Nanobody substitutions against a Sphingomonadales phytoene synthase

A tryptophan in a helix marked this site on phytoene synthase from Sphingomonadales, an enzyme of carotenoid biosynthesis. The binder was a nanobody (VHH). All structures and effects on binding described here were computed rather than measured.

Target sequence: MNAVLDLDPPTRLAIAYARSDIRSAFALLLQIDNRFADILRNSREPMIAQIKMAWWREAFASAAETRPKGEPLLQALNETGGRIPLSALEALASAWEHLLGHEQFSQEAIDTHSELRAEAIFKTYATWMGSMDDMHPIGRSWAFETLRMGFPERFADCTMPSAPLPKARALRPLSILTMSVRTGSGLRLILHALTGV

Starting nanobody: QVQLVESGGGMVQPGGSLRLSCAASGFTVRSYWMSWVRRAPGKGPEWVSVIRSKSTRASYADSVEGRFTISRDNAKNTLYLQMNSLKPEDTALYYCARIDGPDEILGGDYWGQGTQVTVSS

That tryptophan, target W55, shared a helical surface with the hydrophobic M47, I48, I51, A54 and W56 and the charged K52 and E58, beside a loop running from R67 to E71. In the starting nanobody, numbered sequentially rather than by an antibody scheme, CDR1 W33 lay against target A54, W55 and E58, and both it and CDR2 S53 hydrogen-bonded to that glutamate. Framework W47 covered target M47, I48 and I51, the last of which also met binder V50, S59 and I105. From CDR3, P102 rested on target K52, W55 and W56, while D103 formed a salt bridge with the lysine.

1. D103→Y was predicted to destabilize the complex. The CDR3 aspartate had paired with the positive charge of target K52, which a neutral tyrosine cannot do in the same way. The mutant could not be placed reliably on the target, so the missing salt bridge was a likely cause rather than an observed one. The starting design was kept.

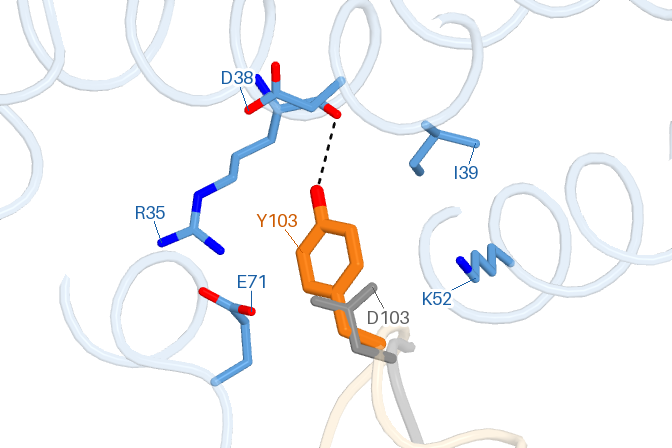
D103→Y near target R35, K52 and E71, with the old side chain in gray, the new one in orange and target residues in blue. Dashes in these pictures mark polar contacts in a single prediction; the description keeps to bonds found in a majority of the models.

2. W33→M + V50→K was predicted to be severely damaging and was dropped. In CDR1, methionine removed the ring that had covered target A54 and W55 and hydrogen-bonded to E58. In CDR2, lysine put a charge where valine had met target I51. Either could have hurt, but there was no dependable pose and their effects could not be separated.

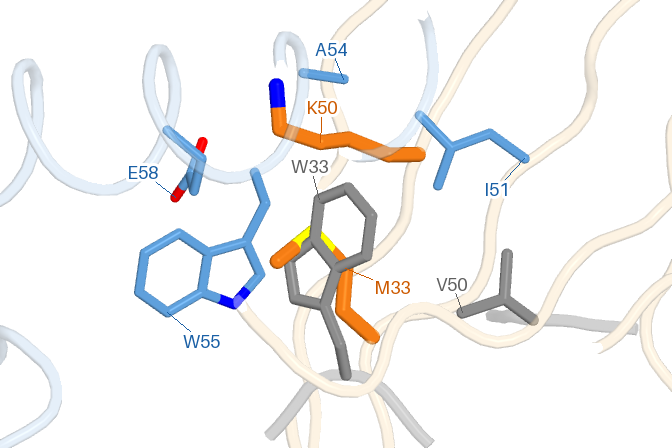
W33→M + V50→K with target I51, A54, W55 and E58.

3. G101→W was predicted to destabilize the complex greatly. This CDR3 glycine had only grazed target W55, and the mutant found no convincing position. The loop may have needed glycine's small size or its backbone freedom, and glycine stayed.

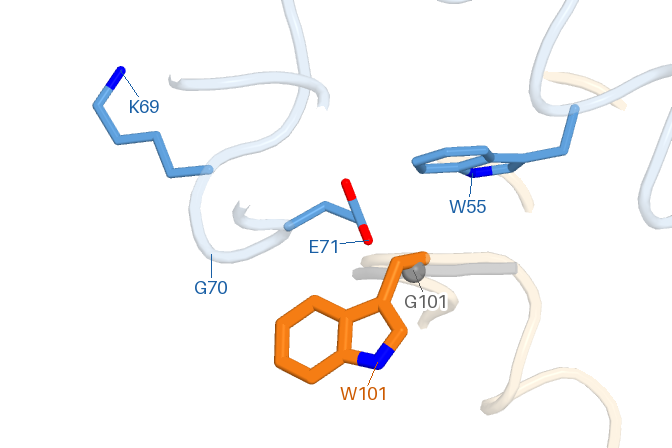
G101→W beside target W55, K69, G70 and E71.

4. For S53→E, the prediction was strong destabilization. The CDR2 serine had hydrogen-bonded to target E58, and glutamate would replace that donor with a negative charge facing another. Repulsion was the natural inference, although the mutant's placement was uncertain. The substitution was discarded.

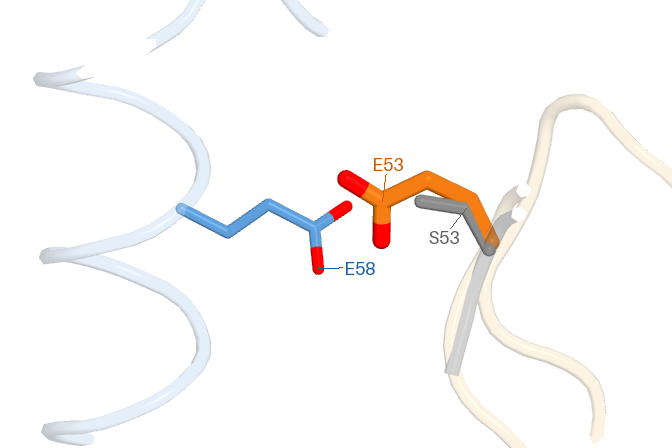
S53→E, overlaid on the earlier design's pose, next to target E58.

5. D100→M + D103→Y was predicted to be damaging, and neither CDR3 substitution was kept. Binder D100 had only brushed target W55, P68, G70 and E71, whereas D103 had supplied the salt bridge to target K52. No trustworthy pose emerged. Because the tyrosine alone had fared similarly, the pair said little about methionine.

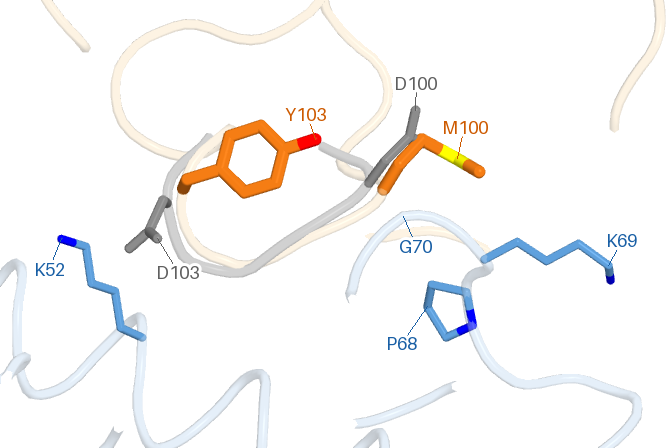
D100→M + D103→Y with target K52, P68, K69 and G70.

6. V29→F was predicted to stabilize the complex, and this mutant became the best design so far. Neither side chain at this CDR1 position made lasting contact with the target, but nearby binder Y32 now lay against target P68. Position 29 usually points into the nanobody's own fold, so phenylalanine may have filled space beneath the loop and shifted its neighbor toward the target.

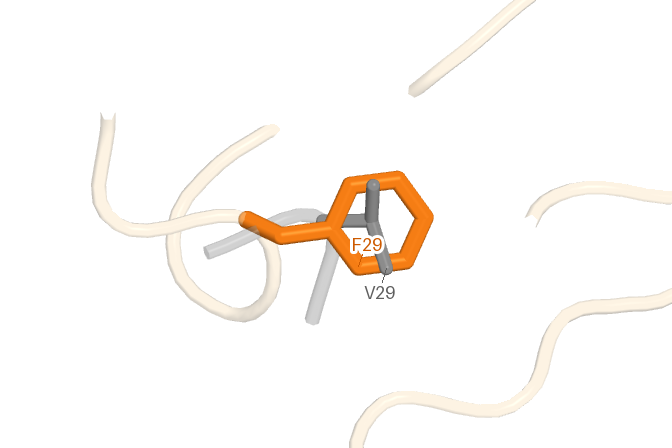
V29→F, with the two binders overlaid in the mutant's pose and no target residue near enough to draw.

7. R52→W was predicted to be advantageous and was carried forward with F29. The CDR2 arginine had made only glancing contact with target A54 and E58, whereas tryptophan packed against both. A broad, flat ring probably suited the alanine methyl and the glutamate's aliphatic stem better than a flexible chain did, even one of complementary charge.

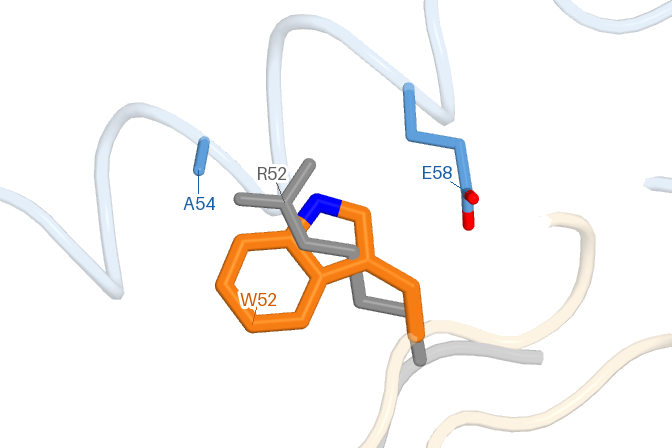
R52→W alongside target A54 and E58.

8. P102→H was predicted to be highly damaging. The CDR3 proline had been nestled against target K52, W55, W56 and E71. Histidine kept target K52 and W56, hydrogen-bonded to the latter and reached R35 and I39, but gave up W55 and E71. Farther away, binder W52 no longer packed against target E58, and binder K54 lost a hydrogen bond to the backbone of target T66. The new contacts apparently came at the expense of the wider fit, and proline was retained.

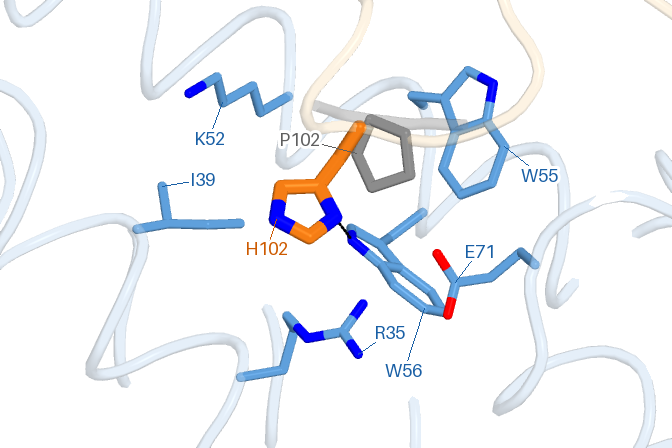
P102→H among target R35, I39, K52, W55, W56 and E71.

9. With L106→N, the complex was predicted to be greatly destabilized, so leucine remained. This CDR3 residue had scarcely reached target I48, and the mutant had no reliable pose. So faint a contact did not explain so large an effect, though a polar amide may have been poorly suited to hydrophobic surroundings.

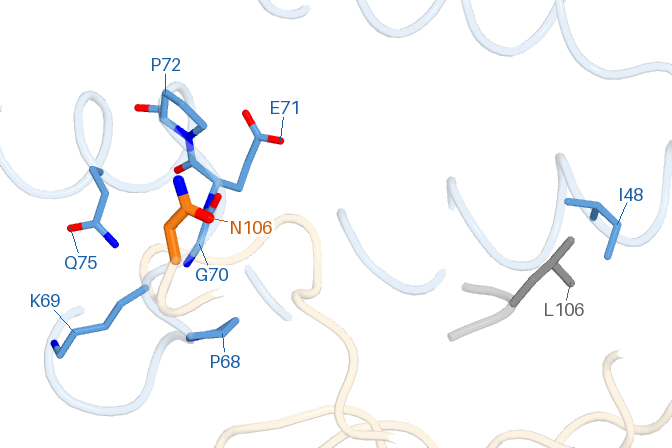
L106→N, overlaid on the earlier design's pose, with target I48 and the stretch from P68 to P72.

10. D103→W was predicted to destabilize the complex severely and was set aside. The new CDR3 ring leaned on target E71, but the salt bridge to target K52 was gone. Taken with the tyrosine mutant, this suggested that aromatic bulk here was a poor exchange for a charge pair.

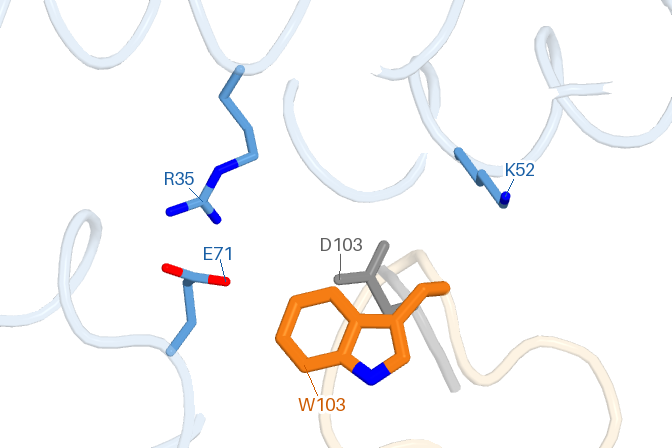
D103→W near target R35, K52 and E71.

11. Y32→W was predicted to be very damaging. The CDR1 tyrosine had rested on target P68, and tryptophan kept that contact while extending to target K69, so the contacts did not account for the result. The larger ring or the missing hydroxyl might have spoiled the fit against the target loop. Tyrosine stayed.

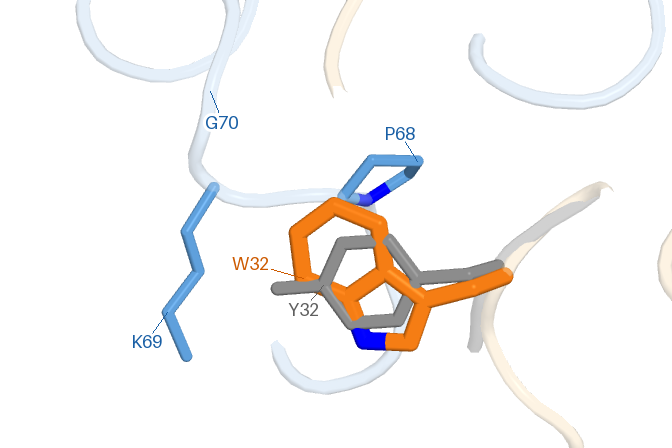
Y32→W beside target P68, K69 and G70.

12. L106→P was predicted to stabilize the complex and joined F29 and W52 in the best design so far. Proline settled against target I48, which leucine had only skimmed, although binder P102 lost its packing against target K52. Unlike asparagine, proline kept the position nonpolar, and its restricted backbone may have held CDR3 in a shape that brought it up to the isoleucine.

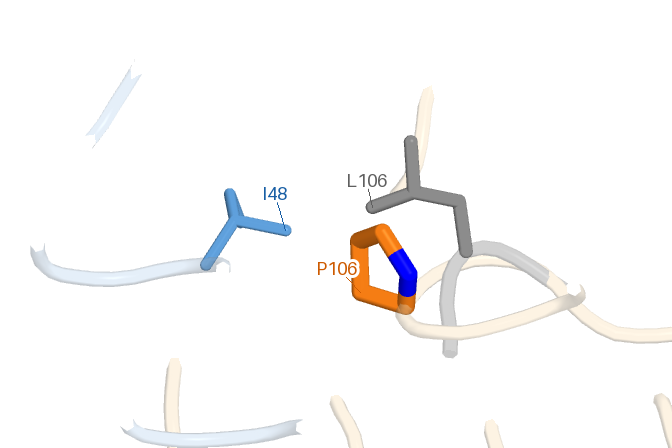
L106→P next to target I48.

13. G101→W, now in the design carrying F29, W52 and P106, was again predicted to be severely damaging and was not kept. This time the ring could be placed, and it lay on target G70 and E71, whereas glycine had lightly touched target W55. The same outcome in both backgrounds supported the idea that this part of CDR3 needed a small or flexible residue.

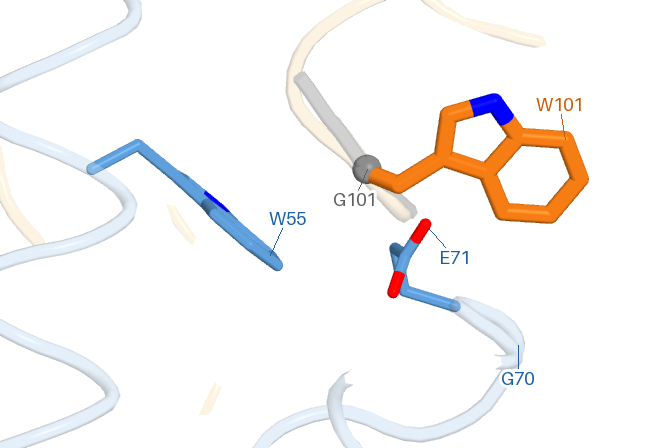
G101→W with target W55, G70 and E71.

14. S53→R + P102→T was predicted to destabilize the complex greatly, and both were discarded. The pair replaced the CDR2 hydroxyl bonded to target E58 and the CDR3 ring seated on target W55, W56 and E71. Arginine may have been too long despite its favorable charge, or threonine may have loosened the loop. With no credible pose and neither tried alone, the cause remained open.

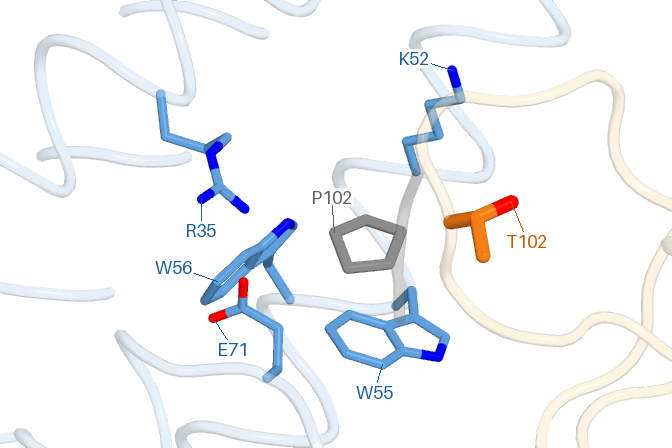
P102→T among target R35, K52, W55, W56 and E71.

15. S59→E was predicted to be tolerated, with essentially no change, so serine was kept. Both side chains at this CDR2 position lay against target I51. Glutamate presumably made the contact through its methylene groups and left its charge in solvent.

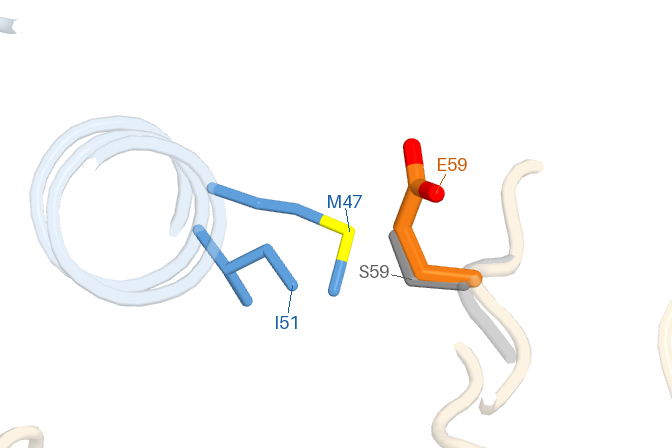
S59→E near target M47 and I51.

16. S53→T + E104→S was predicted to be advantageous, and both entered the best design so far. In CDR2, threonine preserved the hydrogen bond to target E58 and added packing against it, plausibly through its extra methyl. In CDR3, neither residue at position 104 touched the target consistently, while binder P102 regained its packing against target K52. Threonine offered the more visible explanation, but the gain could be assigned only to the pair.

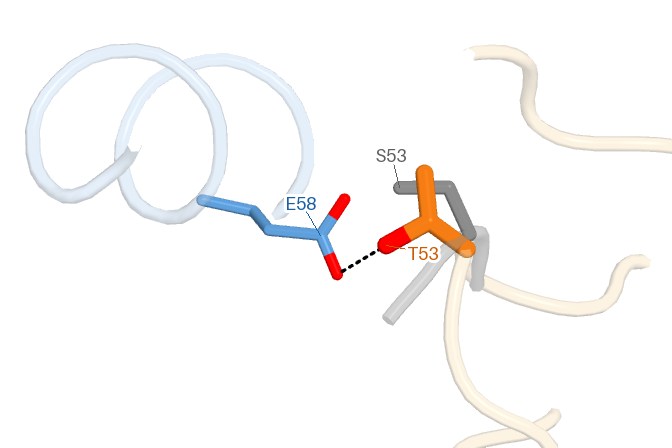
S53→T beside target E58.

17. W52→Y was predicted to be neutral, and tryptophan stayed. Tyrosine covered target A54 and E58 as the larger ring had, although binder P102 no longer packed against target E71. Either aromatic face seemed sufficient at this CDR2 position.

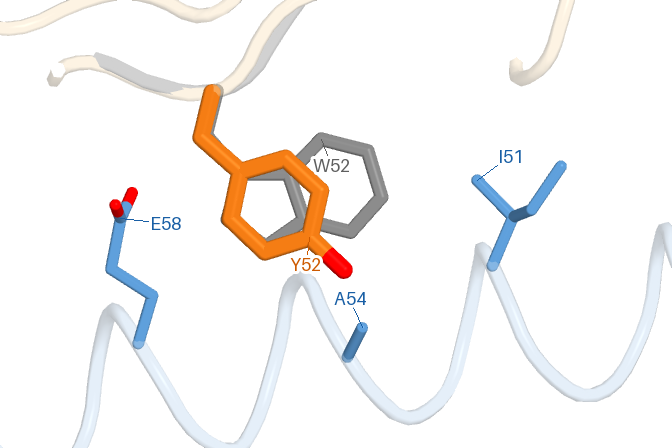
W52→Y with target I51, A54 and E58.

18. W33→R was predicted to be highly damaging and was dropped. The CDR1 tryptophan had spanned target I51, A54, W55 and E58 while hydrogen-bonding to the glutamate. Arginine could in principle pair with that acid, but the mutant had no well-defined pose. The likeliest reading was that charge could not replace the indole's broad hydrophobic surface.

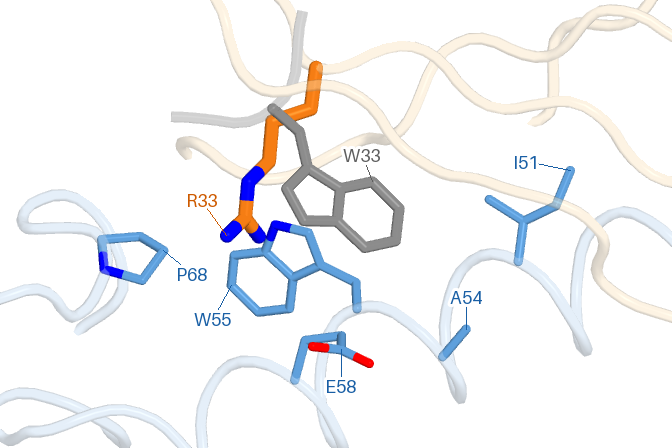
W33→R near target I51, A54, W55, E58 and P68.

The best design overall carried V29→F + R52→W + S53→T + E104→S + L106→P. It was predicted to form a far more stable complex than the starting nanobody, with a confidently modelled interface.

Final nanobody: QVQLVESGGGMVQPGGSLRLSCAASGFTFRSYWMSWVRRAPGKGPEWVSVIWTKSTRASYADSVEGRFTISRDNAKNTLYLQMNSLKPEDTALYYCARIDGPDSIPGGDYWGQGTQVTVSS

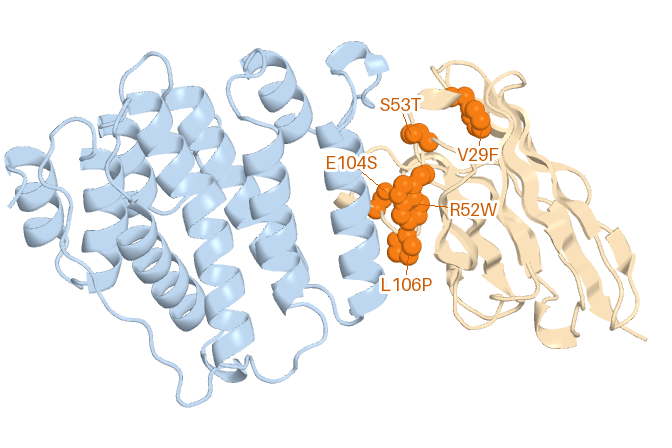
The whole final complex, with the target in pale blue, the binder in pale orange and side chains that differ from the start as orange spheres.

Against this target, the predictions favored aromatic cover for the helix around A54, W55 and E58, supplied by tryptophan at binder position 33 and tryptophan or tyrosine at 52. They also favored short polar partners for the target's charges: a hydroxyl at binder position 53 for target E58, and aspartate at 103 for target K52.

The rest of the modelled interface was largely nonpolar. Binder W47 covered target M47 and I48, binder P106 met target I48, binder I105 lay across target I51, K52 and W55, and binder P102 sat against target K52, W55, W56 and E71. In CDR1, S31 and Y32 hydrogen-bonded to the backbone of target T66 and K69, respectively, with the tyrosine ring on target P68. Binder F29 appeared to help indirectly, and position 59 accepted serine or glutamate.

The predictions argued against tryptophan at binder positions 32 and 101, aromatic rings at 103, an acid at 53, asparagine at 106, and the replacements tried for W33 and P102. Larger side chains that merely reached more of the target were not enough. The favored designs fitted more closely onto the helical surface while keeping their partners for target K52 and E58.